# Designing an antibody Fv against a DUF3343 domain-containing protein

The surface this binder covers is made of helical stretches and an adjoining loop, with aromatic, aliphatic and charged side chains lying close together. It belongs to a DUF3343 domain-containing protein from Candidatus Faecivivens, and the sequence here may be just one domain of that protein.

Target sequence: MQTLLTVKSITYAQKGQQFLEKYWIHSSVVPTPEMISKRGCSYALLVRGDADRAEKLLEQVGIQVLGKYPYPLRKGTDR

Starting design: VH: QVQLQQPGAELVKPGASVKLSCKASGYTFTDYSINWVKQRPGQGLEWIGNIFPRFVLTNYNEKFKRKATLTVDTSSSTAYMQLSSLTSDDSAVYYCVRVDMDRKTLDYWGQGTLVTVSA VL: DIVMTQAAPSVSVTPGESVSISCRSSKSLLYSNGNNYLYWFLQRPGQSPQLLIYRASTRFSGVPDRFSGSGSGTAFTLRISRVEAEDVGVYYCLQGLVLPFTFGAGTKLELK

Modelled complex:
């Protein structure tokens, strides 16, 4: 199970990844997929496993989670 | 100097609960996790779970999730593990272990508490 | 869960000689930062386990250099040179990459 947690900037994503690693929560910094980015320029953490815990930890250290999406993203038929 | 102090033994009856303590000293308690490990003869070592005192975050081995409850008291630098609904399978030595979250080293172990479940 | 296998339940060695203890994992322990999250512990009779090696090959502080770890991915070895009486005990490997952390069954070192 993988989950995207969107954040304000690449700096927050990088800091978030480093912080989550201390708690054995593995994640990757990825660009926010265009389907969920209105500007196409934000970054996200792709979290393996317990994303609810990841979200709580990030918020406790001041890294705001802007959105939370299952991965892969679901979308309708999109020719 | 880092120490994790555990009581030496607990004798308990089947069906009861026991709360094991692990008193830490010699370091900043909230900067390290406390991990719990079970050892029975013939079964080796099993990781039960851990707790991160700063945020009171717990992780459990699914095998122990309905058996063990991990808590901390940061004012006394003490970690606790409660074992519920005790059976003879719970008779074992239980260790607490400090883990450095940056280096990811399990560097200091308590001396262990021998739990004996006896009718 | 990642299964850790120590194929030899025991090894015997003549004092002063060398021995190797093997450990295998069911999945790679190599993380994207280049580290293998594989640990070696010694438990002497009547004592709690003590850390010998972390990250597959790094000796913990105070551990003699006659203990060395090697390997990567799924296969790891602890080598003990010039074995002494104080080295008697059970050696465990542990993976610390993925929760739940899991131990090997242990390898008992005995003197001939």
């Amino acid at each position: 199970m993988q989950t995207l947690l969107t954040v304000k900037s690449i700096t927050y994503a990088q800091k978030g990844q480093q912080f989550l690693e201390k708690y054995w929560i593995h994640s990757s910094v990825v660009p926010t997929p265009e389907m969920i980015s209105k500007r196409g320029c934000s970054y996200a953490l792709l979290v393996r496993g317990d994303a609810d815990r990841a979200e709580k930890l990030l918020e406790q250290v001041g890294i705001q989670v802007l959105g939370k999406y299952p991965y892969p993203l679901r979308k309708g038929t999109d020719r | 100097q880092v120490q994790l102090q555990q009581p030496g033994a607990e004798l308990v009856k089947p069906g009861a609960s026991v709360k094991l303590s692990c008193k830490a000293s010699g370091y900043t308690f909230t900067d390290y996790s406390i991990n719990w490990v079970k050892q029975r003869p013939g079964q080796g070592l099993e990781w039960i779970g851990n707790i991160f005192p700063r945020f009171v975050l717990t992780n459990y081995n699914e095998k122990f999730k309905r058996k063990a409850t991990l808590t901390v008291d940061t004012s006394s630098s003490t970690a606790y593990m409660q074992l519920s609904s005790l059976t003879s399978d719970d008779s074992a030595v239980y260790y607490c272990v400090r883990v450095d979250m940056d280096r990811k080293t399990l560097d200091y172990w308590g001396q262990g508490t021998l739990v004996t479940v006896s009718a | 869960d990642i299964v850790m296998t120590q194929a030899a339940p025991s090894v015997s060695v003549t004092p002063g000689e060398s021995v190797s203890i093997s450990c295998r994992s069911s999945k790679s322990l190599l993380y994207s930062n280049g580290n293998n999250y594989l640990y070696w512990f010694l438990q002497r009779p009547g004592q709690s386990p003590q850390l010998l090696i972390y990250r597959a090959s790094t000796r913990f502080s105070g551990v003699p250099d006659r203990f060395s770890g090697s390997g990567s991915g799924t296969a790891f070895t602890l080598r003990i040179s010039r074995v002494e009486a104080e080295d008697v005990g059970v050696y465990y490997c542990l993976q610390g990459l993925v929760l739940p952390f899991t131990f090997g069954a242990g390898t008992k070192l005995e003197l001939k």

All structures and binding changes are computed, not measured, and reflect how a structure prediction model judges each interface. Binder residues are marked VH or VL and numbered sequentially along each chain, without an antibody numbering scheme. Each mutant is made from the best design so far and compared with it.

## Mutant 1

Q: What happens on changing VH phenylalanine 55 to tyrosine and VH lysine 104 to tyrosine?

A: Predicted affinity falls. The edits add a hydroxyl in CDR-H2 and exchange a positive charge for a ring in CDR-H3. Neither this mutant nor the starting design is placed reliably on the target, so contacts cannot explain the result. The starting design stays.

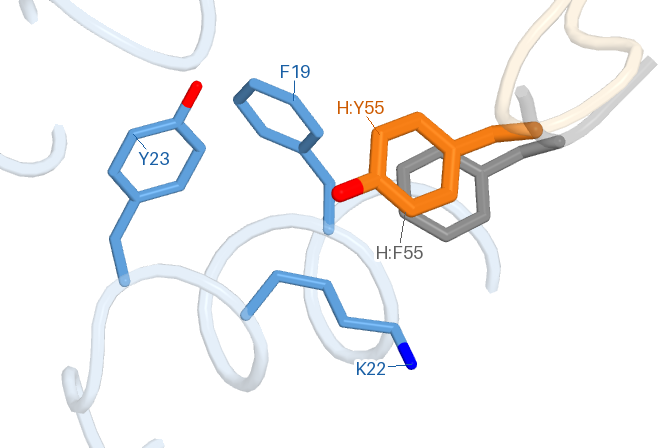
VH phenylalanine 55 to tyrosine near target Phe19, Lys22 and Tyr23, with the old binder laid onto the new pose (old side chain gray, new one orange, target residues blue). Here and below, any dashes link polar atoms that lie close in one sampled model; a bond that most other predictions lack is treated as absent in the text.

## Mutant 2

Q: How does VH aspartate 102 to alanine fare?

A: It is predicted to bind worse and is set aside. Alanine removes a negative charge from CDR-H3, but with the binding position uncertain before and after, no particular contact can be blamed.

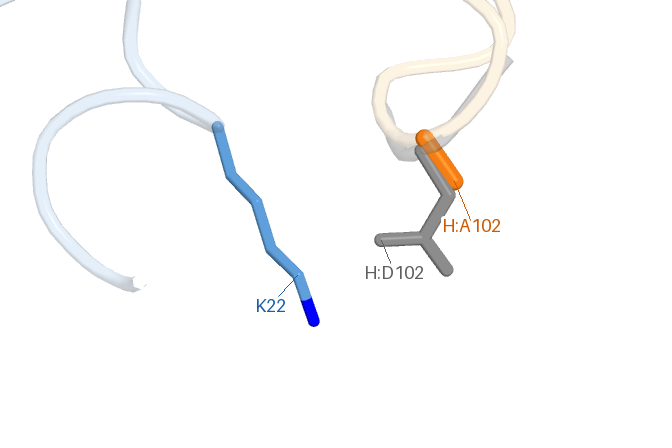
VH aspartate 102 to alanine, with target Lys22.

## Mutant 3

Q: What does VL glycine 96 to asparagine do?

A: Predicted affinity rises sharply, and this becomes the best design so far. The Fv now has a well-defined position, in which the backbone of VL Asn96, in CDR-L3, hydrogen-bonds to target Trp24. Glycine has the same backbone groups, so the benefit may be indirect: the less flexible asparagine could hold the loop in a shape that fits the target.

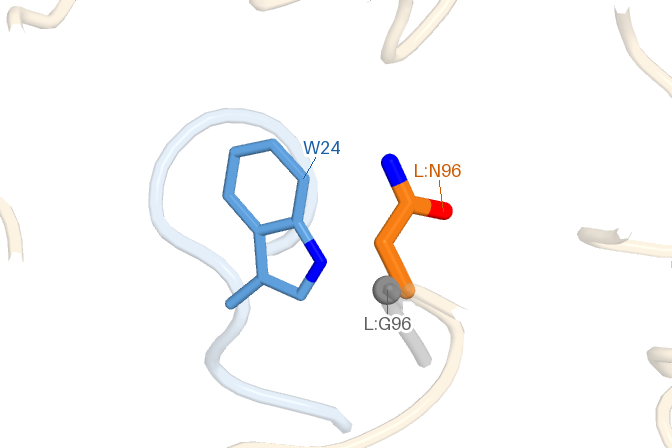
VL glycine 96 to asparagine, with target Trp24.

## Mutant 4

Q: What follows from VL tyrosine 31 to leucine?

A: Predicted binding is greatly reduced, and the edit is dropped. VL Tyr31, in CDR-L1, lies against target Glu21 and His26 and hydrogen-bonds to both. A leucine side chain cannot form such bonds, and the mutant has no dependable placement. The design at this stage seems to rely on those tyrosine contacts.

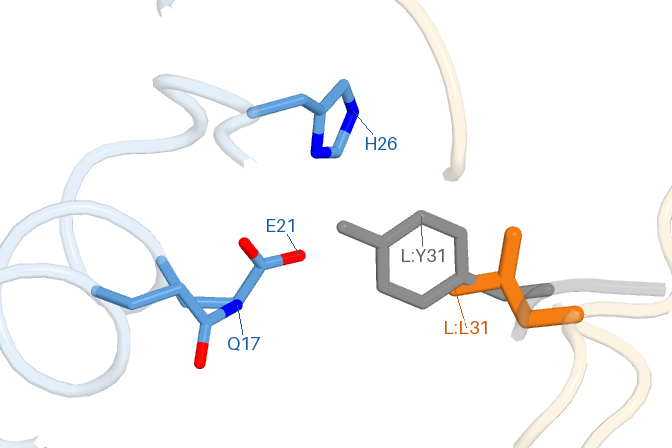
VL tyrosine 31 to leucine near target Gln17, Glu21 and His26, with the mutant laid onto the earlier design's pose.

## Mutant 5

Q: What is the effect of VH proline 53 to valine?

A: Predicted binding is essentially unchanged, so proline stays. Neither residue keeps up a contact with the target from this CDR-H2 position, and the loop apparently tolerates losing proline's rigid ring.

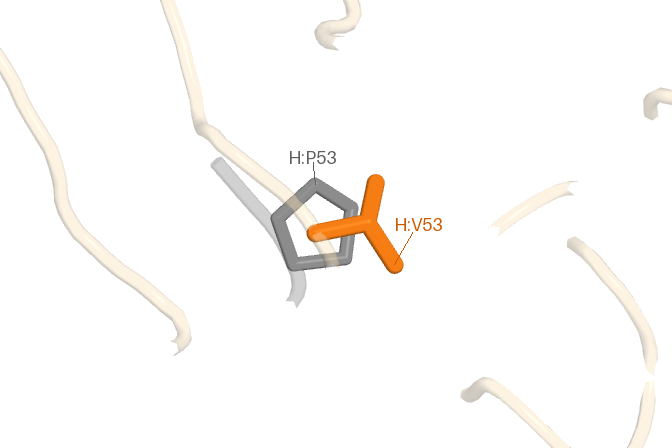
VH proline 53 to valine, with no target residue near enough to draw.

## Mutant 6

Q: How does the design respond to VH phenylalanine 52 to lysine?

A: It is predicted to bind far worse. VH Phe52, in CDR-H2, rests against target Tyr23 and Trp24, whereas the lysine mutant cannot be positioned with confidence. A flexible, charged chain is probably a poor substitute for a nonpolar ring between aromatic neighbours. Phenylalanine is retained.

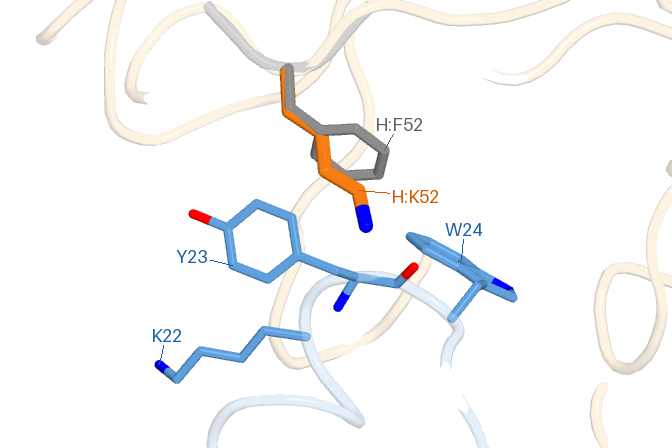
VH phenylalanine 52 to lysine near target Lys22, Tyr23 and Trp24, with the mutant laid onto the earlier design's pose.

## Mutant 7

Q: What comes of pairing VL tyrosine 31 to leucine with VL leucine 97 to isoleucine?

A: The predicted effect is strongly negative, and neither edit is kept. VL Leu31 only grazes target Glu21 and His26, without the tyrosine's hydrogen bonds. In CDR-L3, VL Ile97 preserves the backbone hydrogen bond to target His26. Given Mutant 4, the edit at VL 31 is the likelier cause.

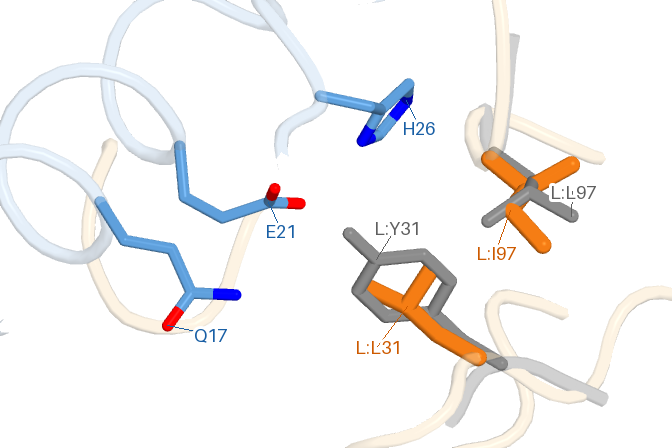
VL tyrosine 31 to leucine and VL leucine 97 to isoleucine, with target Gln17, Glu21 and His26.

## Mutant 8

Q: What does VL threonine 58 to asparagine do?

A: Predicted affinity holds about level. This CDR-L2 position makes no lasting contact with the target with either small polar side chain. Elsewhere, VH Lys104 comes to lie against target Glu21, with no evident benefit. The best design so far keeps threonine.

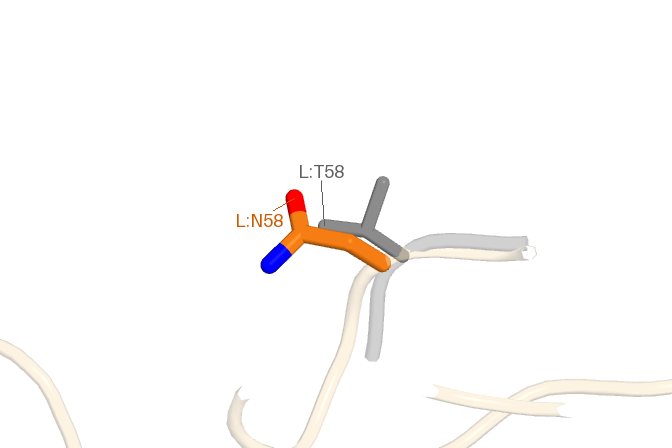
VL threonine 58 to asparagine, with no target residue within drawing range.

## Mutant 9

Q: What happens with VL asparagine 96 to glycine plus VL leucine 99 to proline?

A: Predicted affinity falls steeply, and both edits are discarded. Beforehand, both CDR-L3 residues meet target Trp24, VL Asn96 by a backbone hydrogen bond and VL Leu99 by packing. Afterwards, the binding position is uncertain. Undoing the gain of Mutant 3 could be enough to explain this, though proline may also distort the loop.

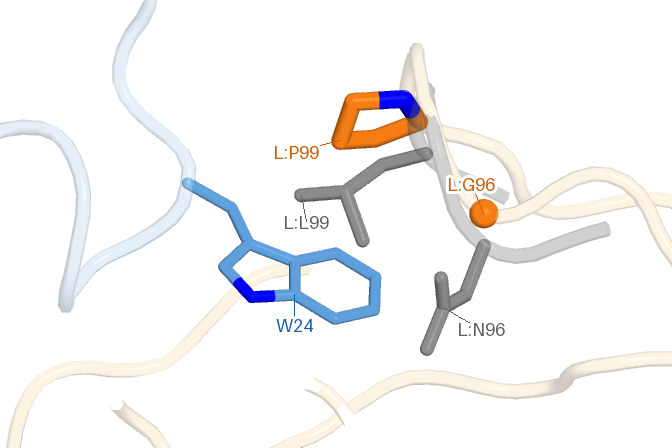
VL asparagine 96 to glycine and VL leucine 99 to proline, with target Trp24.

## Mutant 10

Q: How does VH phenylalanine 52 to tyrosine fare?

A: Predicted binding is reduced, so phenylalanine stays. The new ring still sits against target Tyr23 and Trp24, and the contacts alone do not explain the loss. One possibility is that the added hydroxyl is awkward to bury there.

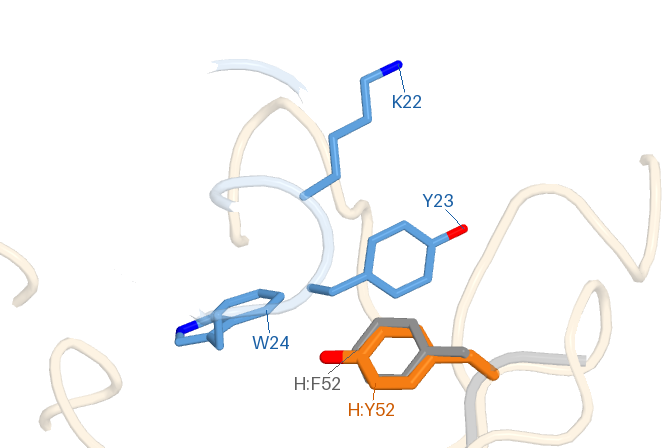
VH phenylalanine 52 to tyrosine, with target Lys22, Tyr23 and Trp24.

## Mutant 11

Q: What is the effect of VL phenylalanine 101 to tyrosine?

A: The mutant is predicted to bind much worse and is dropped. VL Phe101, in CDR-L3, presses against target Trp24, and with tyrosine the Fv loses its well-defined placement. Since only a hydroxyl is added, the site may be too tight or too nonpolar to accept it.

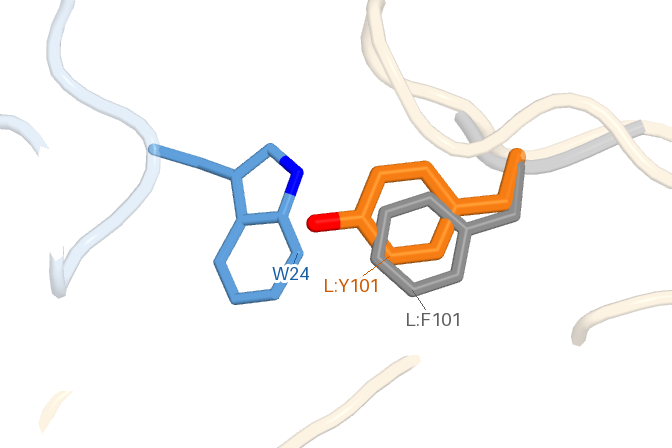
VL phenylalanine 101 to tyrosine beside target Trp24, with the mutant laid onto the earlier design's pose.

## Mutant 12

Q: What follows from VH lysine 104 to serine together with VL tyrosine 31 to aspartate?

A: Predicted affinity falls a long way, and neither edit survives. VH Lys104 hydrogen-bonds to the backbone of target Glu21 and lies along target Trp24, while VL Tyr31 engages target Glu21 and His26. Neither replacement holds a contact, and the Fv sits differently. The shorter side chains may lack reach, and aspartate may repel target Glu21, but their effects cannot be separated.

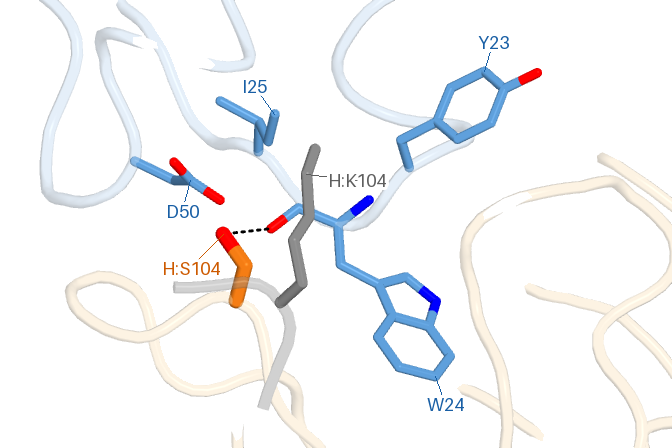
VH lysine 104 to serine near target Tyr23, Trp24, Ile25 and Asp50, with the old binder laid onto the new pose.

## Mutant 13

Q: What do VH leucine 57 to glutamine, VL tyrosine 31 to histidine and VL phenylalanine 101 to tryptophan do together?

A: Their predicted effect is heavily negative, and all are rejected. In the best design so far, VH Leu57 in CDR-H2 touches target Tyr23 and Leu57, VL Tyr31 holds target Glu21 and His26, and VL Phe101 meets target Trp24. The mutant has no trustworthy placement. Added polarity, lost hydrogen bonds or crowding could each contribute.

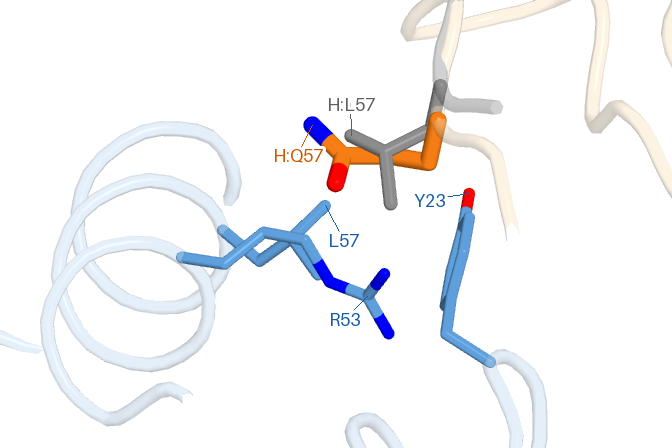
VH leucine 57 to glutamine, with target Tyr23, Arg53 and Leu57.

## Mutant 14

Q: What comes of VL threonine 58 to asparagine with VL leucine 99 to phenylalanine?

A: Predicted binding is improved, and both edits are carried forward. VL Phe99 lies against target Trp24 as leucine does, VL Asn58 has no consistent target contact, and VH Lys104 gains a salt bridge with target Glu21. Because the VL 58 edit alone is neutral in Mutant 8, phenylalanine is the likely source of the gain, perhaps by offering the tryptophan a broader, flatter partner.

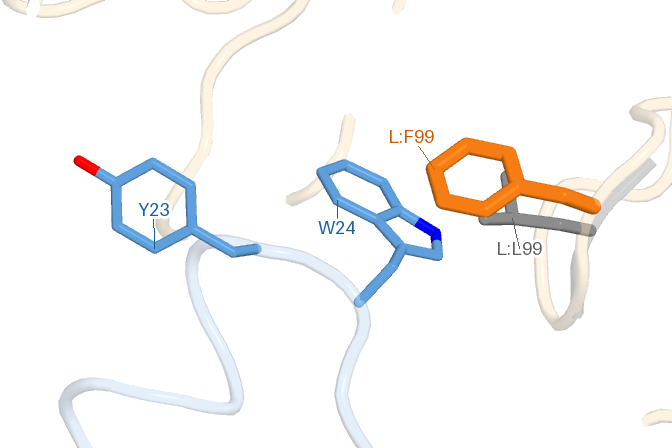
VL leucine 99 to phenylalanine, with target Tyr23 and Trp24.

## Mutant 15

Q: How does the design respond to VH leucine 57 to tryptophan, VH aspartate 102 to glycine and VL phenylalanine 99 to glutamate?

A: It is predicted to bind far worse, so none is adopted. VH Trp57 keeps the leucine's contacts with target Tyr23, Arg53 and Leu57 and also reaches target Lys56. However, VH Gly102 loses the salt bridge to target Lys22, VL Glu99 only brushes target Trp24, and VH Phe55 parts from target Phe19. Putting a charge in place of a ring beside the target's tryptophan is a plausible cost, but no edit is isolated.

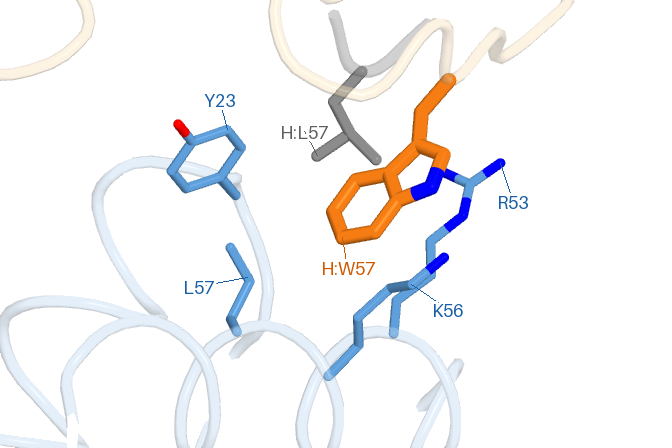
VH leucine 57 to tryptophan, with target Tyr23, Arg53, Lys56 and Leu57.

## Mutant 16

Q: What happens on combining VH phenylalanine 55 to tyrosine, VH asparagine 59 to aspartate and VL tyrosine 31 to leucine?

A: Predicted affinity rises, and all three edits enter the best design so far. In CDR-H2, VH Asp59 turns a hydrogen bond with target Arg53 into a salt bridge. VH Tyr55 stays against target Tyr23, Leu57 and Gln60 but leaves target Phe19. VL Leu31 retains only packing with target His26, and VH Leu57 loses touch with target Tyr23.

The new charge pair is an appealing explanation, though it is not tested alone. The same VL leucine is very costly in Mutant 4, which suggests that support elsewhere now makes the tyrosine's hydrogen bonds dispensable.

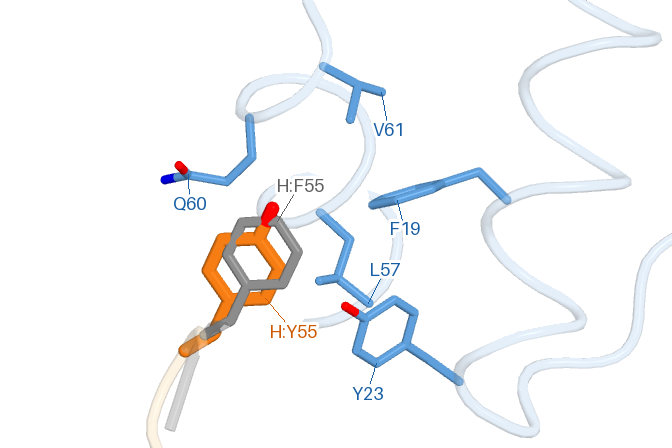
VH phenylalanine 55 to tyrosine, with target Phe19, Tyr23, Leu57, Gln60 and Val61.

## Mutant 17

Q: What is the effect of VH phenylalanine 52 to methionine, VH tyrosine 55 to arginine and VL valine 98 to alanine?

A: Predicted binding is sharply reduced, and the edits are dropped. VH Met52 touches target Tyr23 but no longer Trp24. VH Arg55 hydrogen-bonds to target Tyr23 and Gln60, yet gives up packing with target Leu57 and Gln60. In CDR-L3, VL Ala98 loses a faint contact with target His26.

Nearby, VH Leu57 exchanges target Leu57 for Tyr23, and VH Lys104 settles against target Lys22. The new contacts seem not to repay the lost aromatic packing, although no single edit can be blamed.

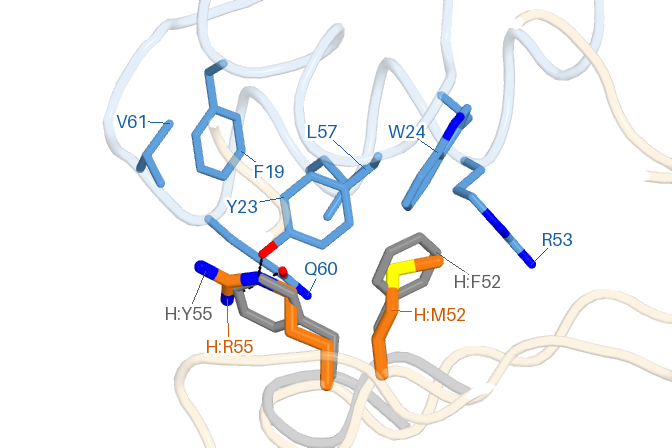
VH tyrosine 55 to arginine and VH phenylalanine 52 to methionine, with target residues including Tyr23, Trp24, Leu57 and Gln60.

## Mutant 18

Q: What does VH aspartate 102 to asparagine do?

A: The predicted effect is about neutral, and aspartate stays. The salt bridge with target Lys22 gives way to a glancing contact. This charge pair appears to add little, perhaps because water competes for both partners.

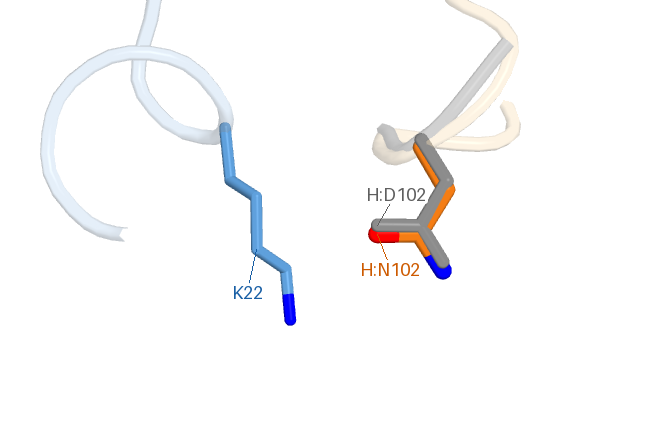
VH aspartate 102 to asparagine, with target Lys22.

## The resulting design

Mutant 16 is the best overall, with a confidently modelled interface and far better predicted binding than the start. It differs from the starting design by VH Tyr55 and Asp59 and by VL Leu31, Asn58, Asn96 and Phe99.

Final sequences: VH: QVQLQQPGAELVKPGASVKLSCKASGYTFTDYSINWVKQRPGQGLEWIGNIFPRYVLTDYNEKFKRKATLTVDTSSSTAYMQLSSLTSDDSAVYYCVRVDMDRKTLDYWGQGTLVTVSA VL: DIVMTQAAPSVSVTPGESVSISCRSSKSLLLSNGNNYLYWFLQRPGQSPQLLIYRASNRFSGVPDRFSGSGSGTAFTLRISRVEAEDVGVYYCLQNLVFPFTFGAGTKLELK

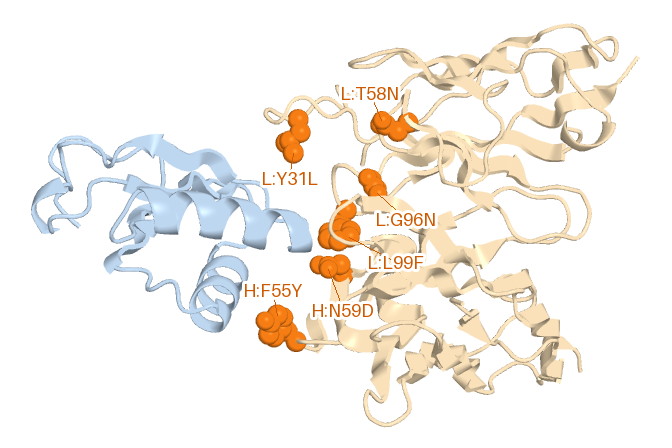
The whole final complex, with the target pale blue, the binder pale orange and the side chains that differ from the start as orange spheres.

## What this target wants from a binder

The predictions favor a largely nonpolar cradle for target Trp24, formed by VH Phe52, Val99 and the long chain of Lys104 together with VL Phe99 and Phe101. Phenylalanine is the preferred residue among those tried at VH 52, VL 99 and VL 101. CDR-L3 also holds the target loop through backbone hydrogen bonds, from VL Asn96 to target Trp24 and from VL Leu97 to target His26, with asparagine strongly favored over glycine at VL 96.

Over the helices, the favored design uses aromatic or hydrophobic side chains: VH Tyr55 against target Tyr23, Leu57 and Gln60, VH Leu57 against target Arg53 and Leu57, and VH Met101 against target Lys22 and Tyr23. It pairs negative VH Asp59 with target Arg53, which the backbone of VH Thr58 also engages, and positive VH Lys104 with target Glu21. The charge at VH 102 appears optional, since asparagine serves about as well.

The predictions disfavor lysine at VH 52, an added hydroxyl at VH 52 or VL 101, and combinations that strip packing from target Trp24. At VL 31 they favor tyrosine in the earlier setting and accept leucine only in the company of other edits, so that position is best judged together with the rest of the interface.